The target is the protein component of ribonuclease P from Phycisphaerae: MLFSRKARLTSKDDFARMFSEGTRKKSGPLLVYRRENELDRARLGLSVPKRVGNAVVRNLIKRRCREAFRALQHDLPGLDIMVTVRFHSPLPMESYKKLIVDGISK

The starting binder is an antibody Fv: VH: EVQLVESGGGLVQPKGSLKLSCAASGFTSNKDYINWVRQAPGKGLEWVARIESIFNKYVTYYADSVKDRFTISRDDSQSMLYLQMNNLKTEDTAMYYCVRGRSKYWGQGTSVTVSS VL: DIQMTQSPASLSASVGETVTITCRASGNINNNFAWFQQKQGKSPQLLVYNANNLLDGVPSRFSGSGSGTQYSLKINSLQPEDFGSYYCQHSSWNSFTFGGGTKLEIK

Backbone model:
Amino acid sequence: MLFSRKARLTSKDDFARMFSEGTRKKSGPLLVYRRENELDRARLGLSVPKRVGNAVVRNLIKRRCREAFRALQHDLPGLDIMVTVRFHSPLPMESYKKLIVDGISK
Amino acid sequence: EVQLVESGGGLVQPKGSLKLSCAASGFTSNKDYINWVRQAPGKGLEWVARIESIFNKYVTYYADSVKDRFTISRDDSQSMLYLQMNNLKTEDTAMYYCVRGRSKYWGQGTSVTVSS
Amino acid sequence: DIQMTQSPASLSASVGETVTITCRASGNINNNFAWFQQKQGKSPQLLVYNANNLLDGVPSRFSGSGSGTQYSLKINSLQPEDFGSYYCQHSSWNSFTFGGGTKLEIK
Repeated sequence: MLFSRKARLTSKDDFARMFSEGTRKKSGPLLVYRRENELDRARLGLSVPKRVGNAVVRNLIKRRCREAFRALQHDLPGLDIMVTVRFHSPLPMESYKKLIVDGISK
Repeated sequence: EVQLVESGGGLVQPKGSLKLSCAASGFTSNKDYINWVRQAPGKGLEWVARIESIFNKYVTYYADSVKDRFTISRDDSQSMLYLQMNNLKTEDTAMYYCVRGRSKYWGQGTSVTVSS
Repeated sequence: DIQMTQSPASLSASVGETVTITCRASGNINNNFAWFQQKQGKSPQLLVYNANNLLDGVPSRFSGSGSGTQYSLKINSLQPEDFGSYYCQHSSWNSFTFGGGTKLEIK
């Protein structure tokens, strides 16, 4: 299942709004921002800074977070979700799934 | 086409009971929280109750004015939302709307009149 | 709990005029704020969400602004179809709170 363009937070304005107006929750190595949207779908943005690891490690984390989101997205309400990642050893996709669910829970 | 259709309104005497329904169609996901909002004749909008999705364990919330008299519930398998209204008062007279999600989607409303 | 104070309660204006409706929250609501239009005999319809995001299909003459506790809806160059009632709304984690409404009437 592909991570479609419609499921992405992509603009600088979207990210800025998430930082300033989103609800923030720490979930393990993730810092998860959420904000309700008026779309009939959830959207995901990822920020994996260079201090987390080299390009291979960062791309692995990004892929597994996207896979986790794809498994969730049809069960989620209209939420914009931004995940920023802190330093950690990469986890299985199922672990990121649980961490994202925890991070967006009220 | 996304639709919300309320039903079950009518005329009822004080201290009576009534059960409202809201049928949802056209949604690709039934994972949003849902609210009831009411509007007394000639008055503004008043929030009544909310029920969370299965994602948030169906937790419910009520306005103080209806707490312990009204019960919100949902059946996701049938795409139905309900409002059981007990011990009705004349001040409960209003048009009742179901509102899905953050409030992009409103039904047309169902009218409840509580009068002796 | 957050209270929403909407003003004015009623407003008369002519086609072509620009009007502004305001809403004050009793505490910071972090742009969890929306504007609705309700025409006579109809359900409310969303115009603006997140304080300043115009819903697709809403004419660009509508705009929302504000932050924190102070919010405004501006309607430029009023059209005949813009007359009706307007409501502000805060969406919290467990409920909605509405302002008292503004009836916008043709002068």

The target site includes an acidic stretch (Glu36, Glu38, Asp40), other charged residues (Arg17, Glu21, Arg34, Arg35, Lys106) and a hydrophobic patch (Leu76, Pro77, Val101, Ile104). Numbering runs sequentially along each chain, not by an antibody scheme. All structures and binding effects here are predicted, not measured. Each design mutates the incumbent, the best design so far.

Problem: Heavy-chain Tyr105, in CDR-H3, rests against target Asp40 and hydrogen-bonds to it. Does Y105R favour binding or disfavour it?

Solution: It strongly disfavours predicted binding. No reliable pose emerges. Although arginine complements aspartate in charge, it probably cannot replace the ring's fit.

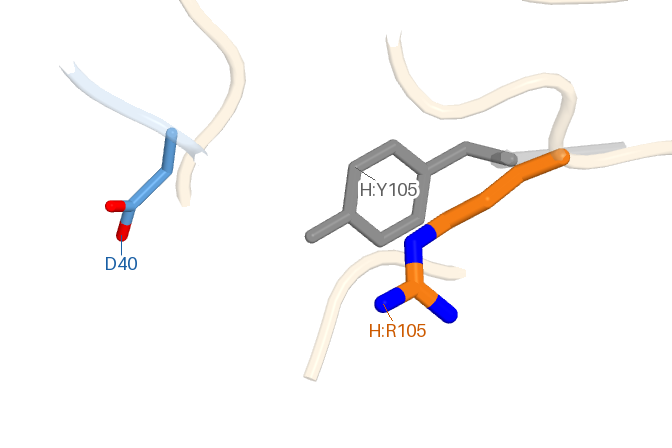
Heavy-chain Y105R beside target Asp40, with the old side chain gray, the new one orange and the target blue. Only one of the repeated predictions is pictured each time, with dashes for its possible hydrogen bonds; the discussion ignores those that don't recur across predictions.

Problem: Heavy-chain Thr28, in CDR-H1, grazes target Asp40, while heavy-chain Phe55, in CDR-H2, lies against target Leu76, Val101 and Ile104. Does binding survive T28V/F55Y intact?

Solution: No, it is predicted to weaken, and the pose is uncertain. The added hydroxyl may suit the hydrophobic patch poorly, but this pair cannot isolate either mutation.

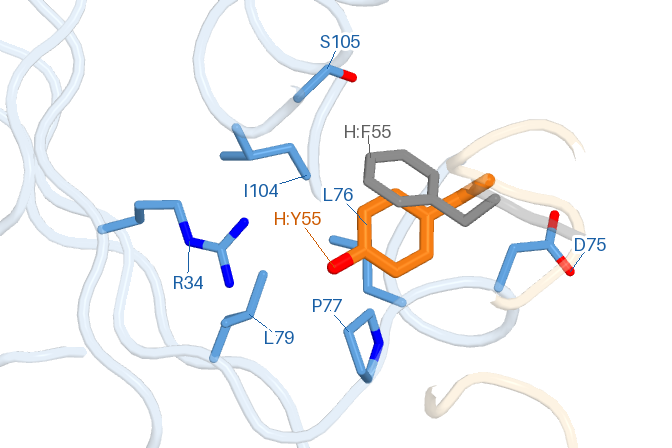
Heavy-chain F55Y near target Leu76, Pro77 and Ile104.

Problem: Heavy-chain Phe55 covers the hydrophobic patch, and light-chain Asn32, in CDR-L1, hydrogen-bonds to target Arg35. Is F55H/N32T deleterious to binding?

Solution: Yes, severely so in the prediction, which yields no dependable pose. Histidine is smaller and more polar than phenylalanine, and threonine may not reach the arginine; either could matter.

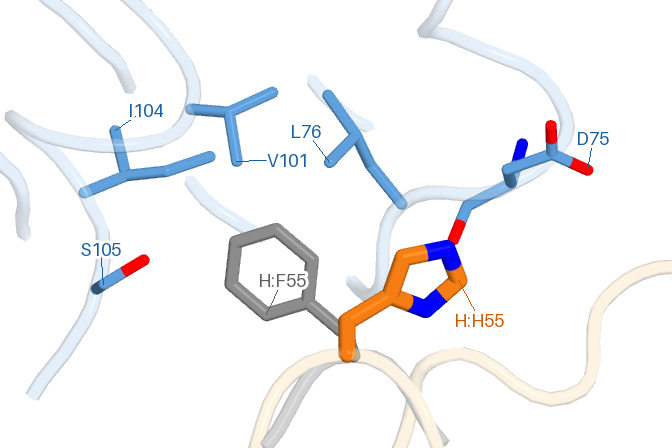
Heavy-chain F55H, laid onto the incumbent's pose, near target Leu76, Val101 and Ile104.

Problem: Light-chain framework residue Tyr49 leans on target Glu38, while light-chain Leu55, in CDR-L2, makes no lasting target contact. Would you keep the Y49T/L55G variant or drop it?

Solution: Drop it; modelled binding suffers greatly, and the placement is unresolved. Losing the ring may remove useful packing, and glycine may loosen the loop.

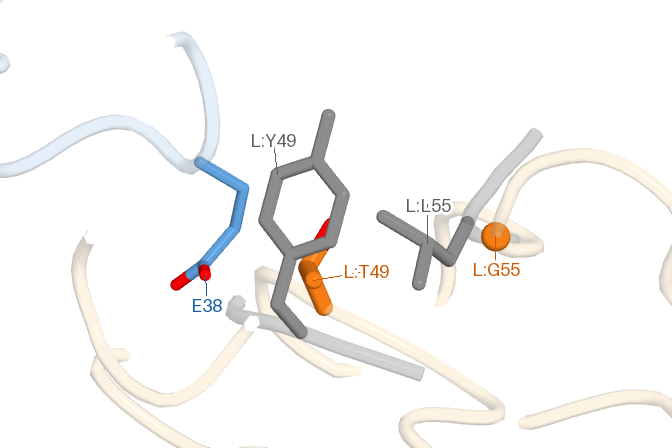
Light-chain Y49T/L55G with target Glu38.

Problem: Heavy-chain Phe55, which contacts target Leu76, Val101 and Ile104, now changes alone. Say whether F55Y raises binding.

Solution: It doesn't; it sharply lowers predicted binding and leaves no trustworthy pose. One hydroxyl suffices, probably because it is costly to bury among nonpolar side chains. The contacts don't explain the milder loss alongside heavy-chain T28V.

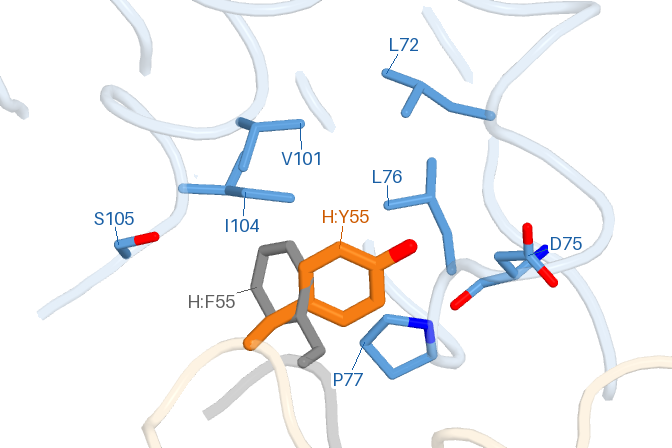
Heavy-chain F55Y among target Leu76, Pro77, Val101 and Ile104.

Problem: In CDR-L1, light-chain Asn30 touches target Glu21 and hydrogen-bonds to its backbone. Its own backbone bonds to target Arg35, as does light-chain Asn32. How would you characterise the impact of N30Y/N32Q on the bound state?

Solution: The modelled bound state is greatly destabilised, with no clear pose. Two larger side chains may disturb the loop's hydrogen-bond geometry.

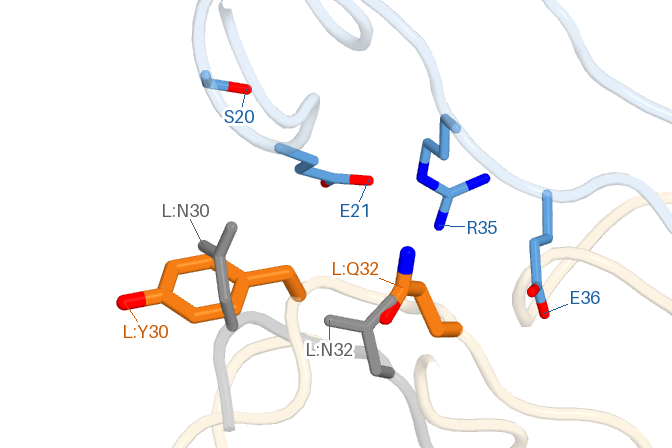
Light-chain N30Y/N32Q near target Glu21 and Arg35.

Problem: Light-chain Asn31 lies against target Glu21 and hydrogen-bonds to it, while its backbone bonds to target Arg35. Does N31V favour binding or disfavour it?

Solution: It heavily disfavours computed binding. No convincing pose is found; branched, nonpolar valine may fit this loop and its charged surroundings badly.

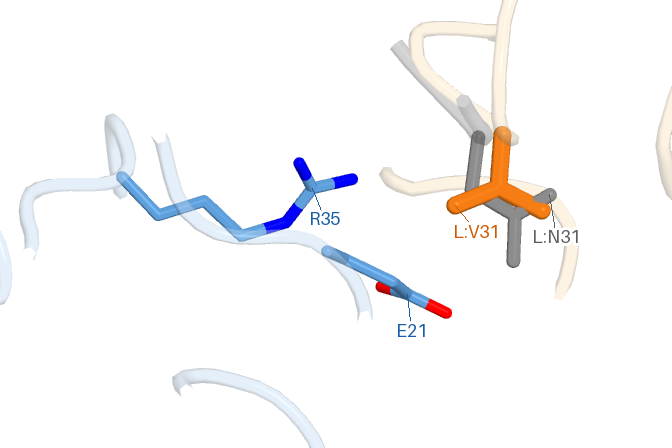
Light-chain N31V, laid onto the incumbent's pose, with target Glu21 and Arg35.

Problem: Light-chain Asn30 links target Glu21 and Arg35. Does binding survive N30H intact?

Solution: Yes, predicted binding is essentially intact. The pose shifts, and histidine meets target Ser20 instead. Heavy-chain Phe55 gains a backbone hydrogen bond with target Lys106, which is no longer near like-charged heavy-chain Arg50. Gains and losses apparently cancel, and the incumbent stays.

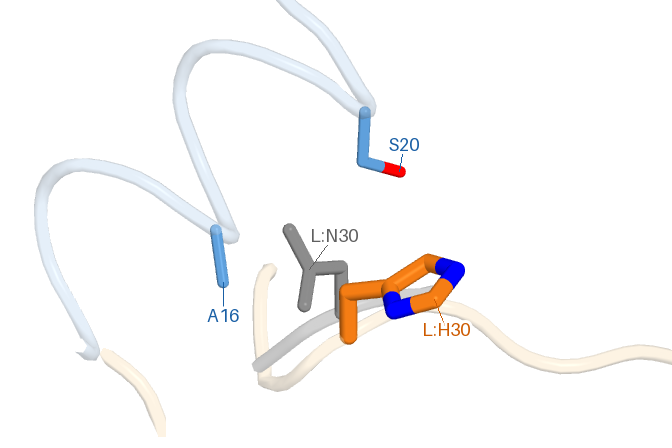
Light-chain N30H near target Ala16 and Ser20, with the old binder laid onto the new pose.

Problem: Heavy-chain Asn56, in CDR-H2, only brushes target Ser105 and Lys106. Is N56D deleterious to binding?

Solution: No, it is predicted to be about neutral. In a shifted pose, aspartate contacts target Lys106 and forms a salt bridge with target Arg34, but nearby target Glu36 may repel it enough to offset this. The mutation is not retained.

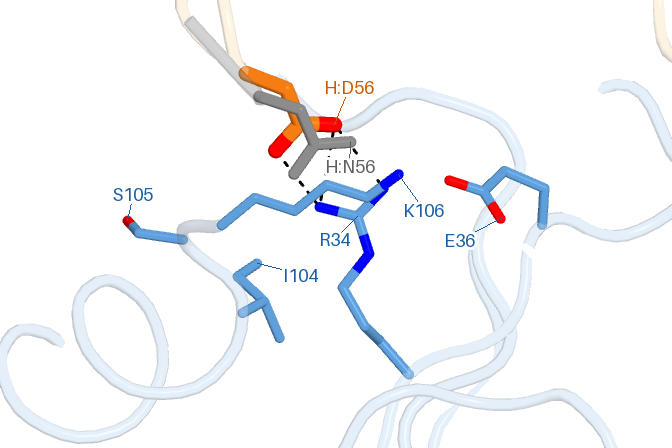
Heavy-chain N56D near target Arg34, Glu36 and Lys106, with the old binder laid onto the new pose.

Problem: Heavy-chain Asn30, in CDR-H1, has no persistent contact with the target. Would you keep the N30S variant or drop it?

Solution: Keep it; predicted binding improves, making this the incumbent. Serine has no persistent contact either, and heavy-chain Arg102 loses its salt bridge to target Glu38, so the contacts don't explain the gain.

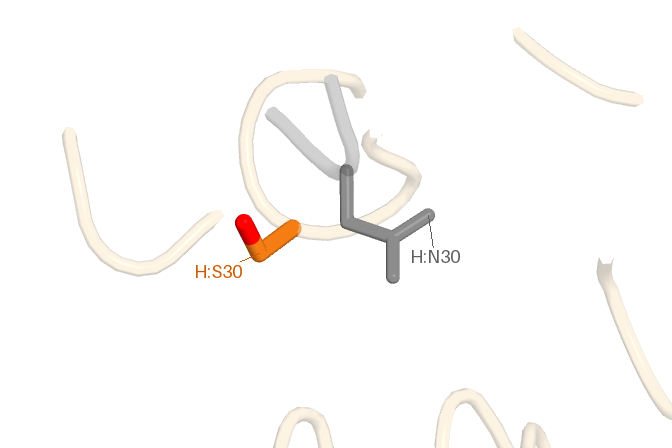
Heavy-chain N30S, with the old binder laid onto the new pose and no target residue close enough to draw.

Problem: Heavy-chain Tyr105 engages target Asp40, and light-chain Asn30 engages target Glu21 and Arg35. Say whether Y105K/N30L raises binding.

Solution: It doesn't; computed binding falls steeply, without a reliable pose. As with arginine, a positive charge may be a poor substitute for tyrosine, though leucine could also contribute.

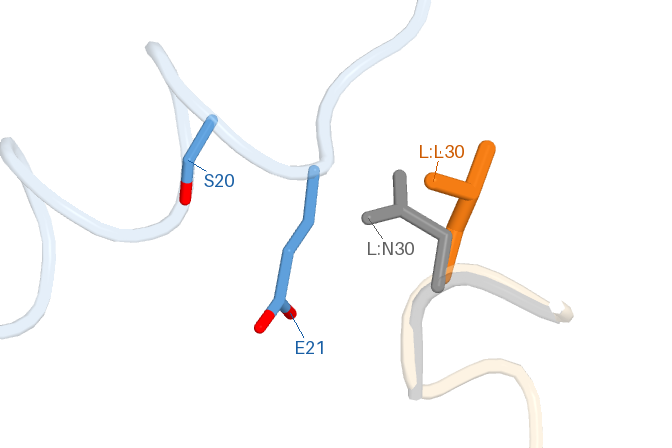
Light-chain N30L, laid onto the incumbent's pose, beside target Ser20 and Glu21.

Problem: Heavy-chain Tyr33, in CDR-H1, touches and hydrogen-bonds to target Glu36. Light-chain Asn50, in CDR-L2, bonds to that glutamate's backbone and, through its own backbone, to target Arg17. How would you characterise the impact of Y33W/N50F on the bound state?

Solution: It is predicted to be destabilised. Tryptophan contacts target Glu36, Pro77, Gly78 and Leu79, and phenylalanine meets target Arg35 and Asn37. However, both positions lose their hydrogen bonds, and light-chain Asn30 and Asn31 lose theirs to target Glu21. The extra packing seemingly fails to compensate.

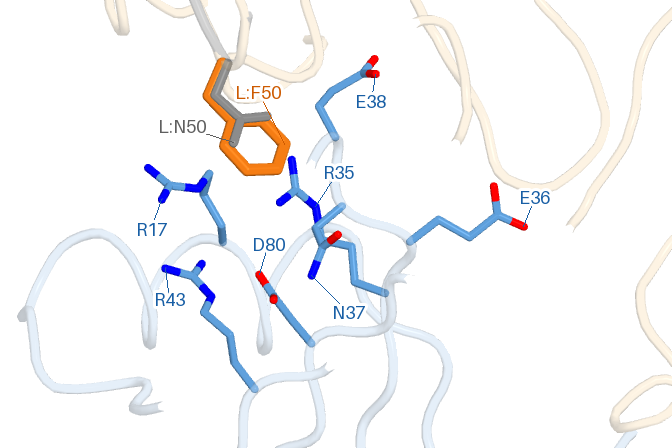
Light-chain N50F near target Arg17, Arg35, Glu36 and Asn37, with the old binder laid onto the new pose.

Problem: Light-chain Phe33, in CDR-L1, makes no sustained target contact, and light-chain Trp93, in CDR-L3, now merely skims target Lys106. Does F33L/W93D favour binding or disfavour it?

Solution: It favours predicted binding, and both mutations join the incumbent. Aspartate forms a salt bridge with target Arg34, leucine makes no regular contact, and light-chain Asn50 gains packing against target Arg35. The bridge is a plausible cause, but neither mutation is tested alone.

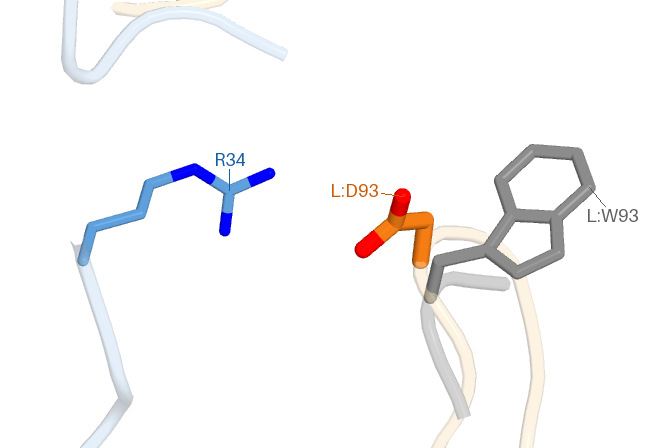
Light-chain W93D with target Arg34.

Problem: Light-chain Asn30 and Asn31 both touch and hydrogen-bond to target Glu21, and the latter's backbone bonds to target Arg35. Does binding survive N30K/N31G intact?

Solution: Yes, and it is predicted to improve, so both mutations carry forward. Lysine lies against target Glu21 and takes over the backbone bond to target Arg35, while glycine makes only glancing contact. Target Glu36 gains a salt bridge with heavy-chain Arg50 but loses its hydrogen bond with heavy-chain Tyr33. Glycine may give the loop freedom that valine denies, and lysine may suit its acidic neighbour.

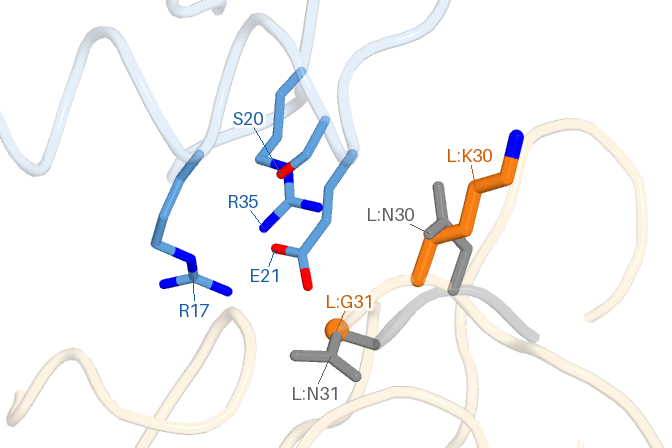
Light-chain N30K/N31G near target Arg17, Glu21 and Arg35.

Problem: Heavy-chain Ser103, in CDR-H3, hydrogen-bonds to target Glu38 through both backbone and side chain. Is S103N deleterious to binding?

Solution: No, the computed effect is roughly neutral, probably because asparagine preserves both bonds. Heavy-chain Arg102 regains its salt bridge to target Glu38 but loses a hydrogen bond to the backbone of target Glu36. The incumbent stands.

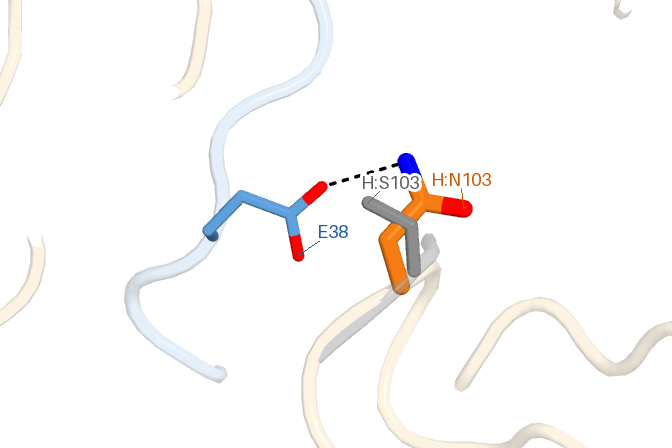
Heavy-chain S103N beside target Glu38.

The best design carries heavy-chain N30S and light-chain N30K/N31G/F33L/W93D. It has a confidently modelled interface and is predicted to bind far better than the starting antibody.

Its sequence is: VH: EVQLVESGGGLVQPKGSLKLSCAASGFTSSKDYINWVRQAPGKGLEWVARIESIFNKYVTYYADSVKDRFTISRDDSQSMLYLQMNNLKTEDTAMYYCVRGRSKYWGQGTSVTVSS VL: DIQMTQSPASLSASVGETVTITCRASGNIKGNLAWFQQKQGKSPQLLVYNANNLLDGVPSRFSGSGSGTQYSLKINSLQPEDFGSYYCQHSSDNSFTFGGGTKLEIK

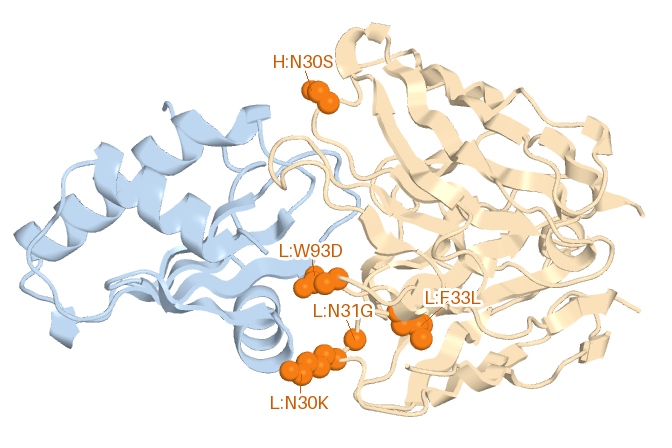
The final complex, with the target pale blue, the binder pale orange and the mutated side chains as orange spheres.

On the heavy chain, the predictions favour nonpolar Phe55 on the target's hydrophobic patch and Tyr105 against target Asp40. Basic and hydrogen-bonding heavy-chain residues (Arg50, Arg102, Ser103, Lys104) line the acidic stretch, with asparagine tolerated at 103.

On the light chain, they favour Tyr49 against target Glu38, small polar Asn50 by the backbone of target Glu36, Lys30 paired with Gly31 near target Glu21, and acidic Asp93 facing target Arg34, although these preferences all come from paired mutations.

They argue against polar rings at heavy-chain 55, positive charges at heavy-chain 105, valine at light-chain 31, and jointly trading hydrogen bonds for aromatic bulk at heavy-chain 33 and light-chain 50.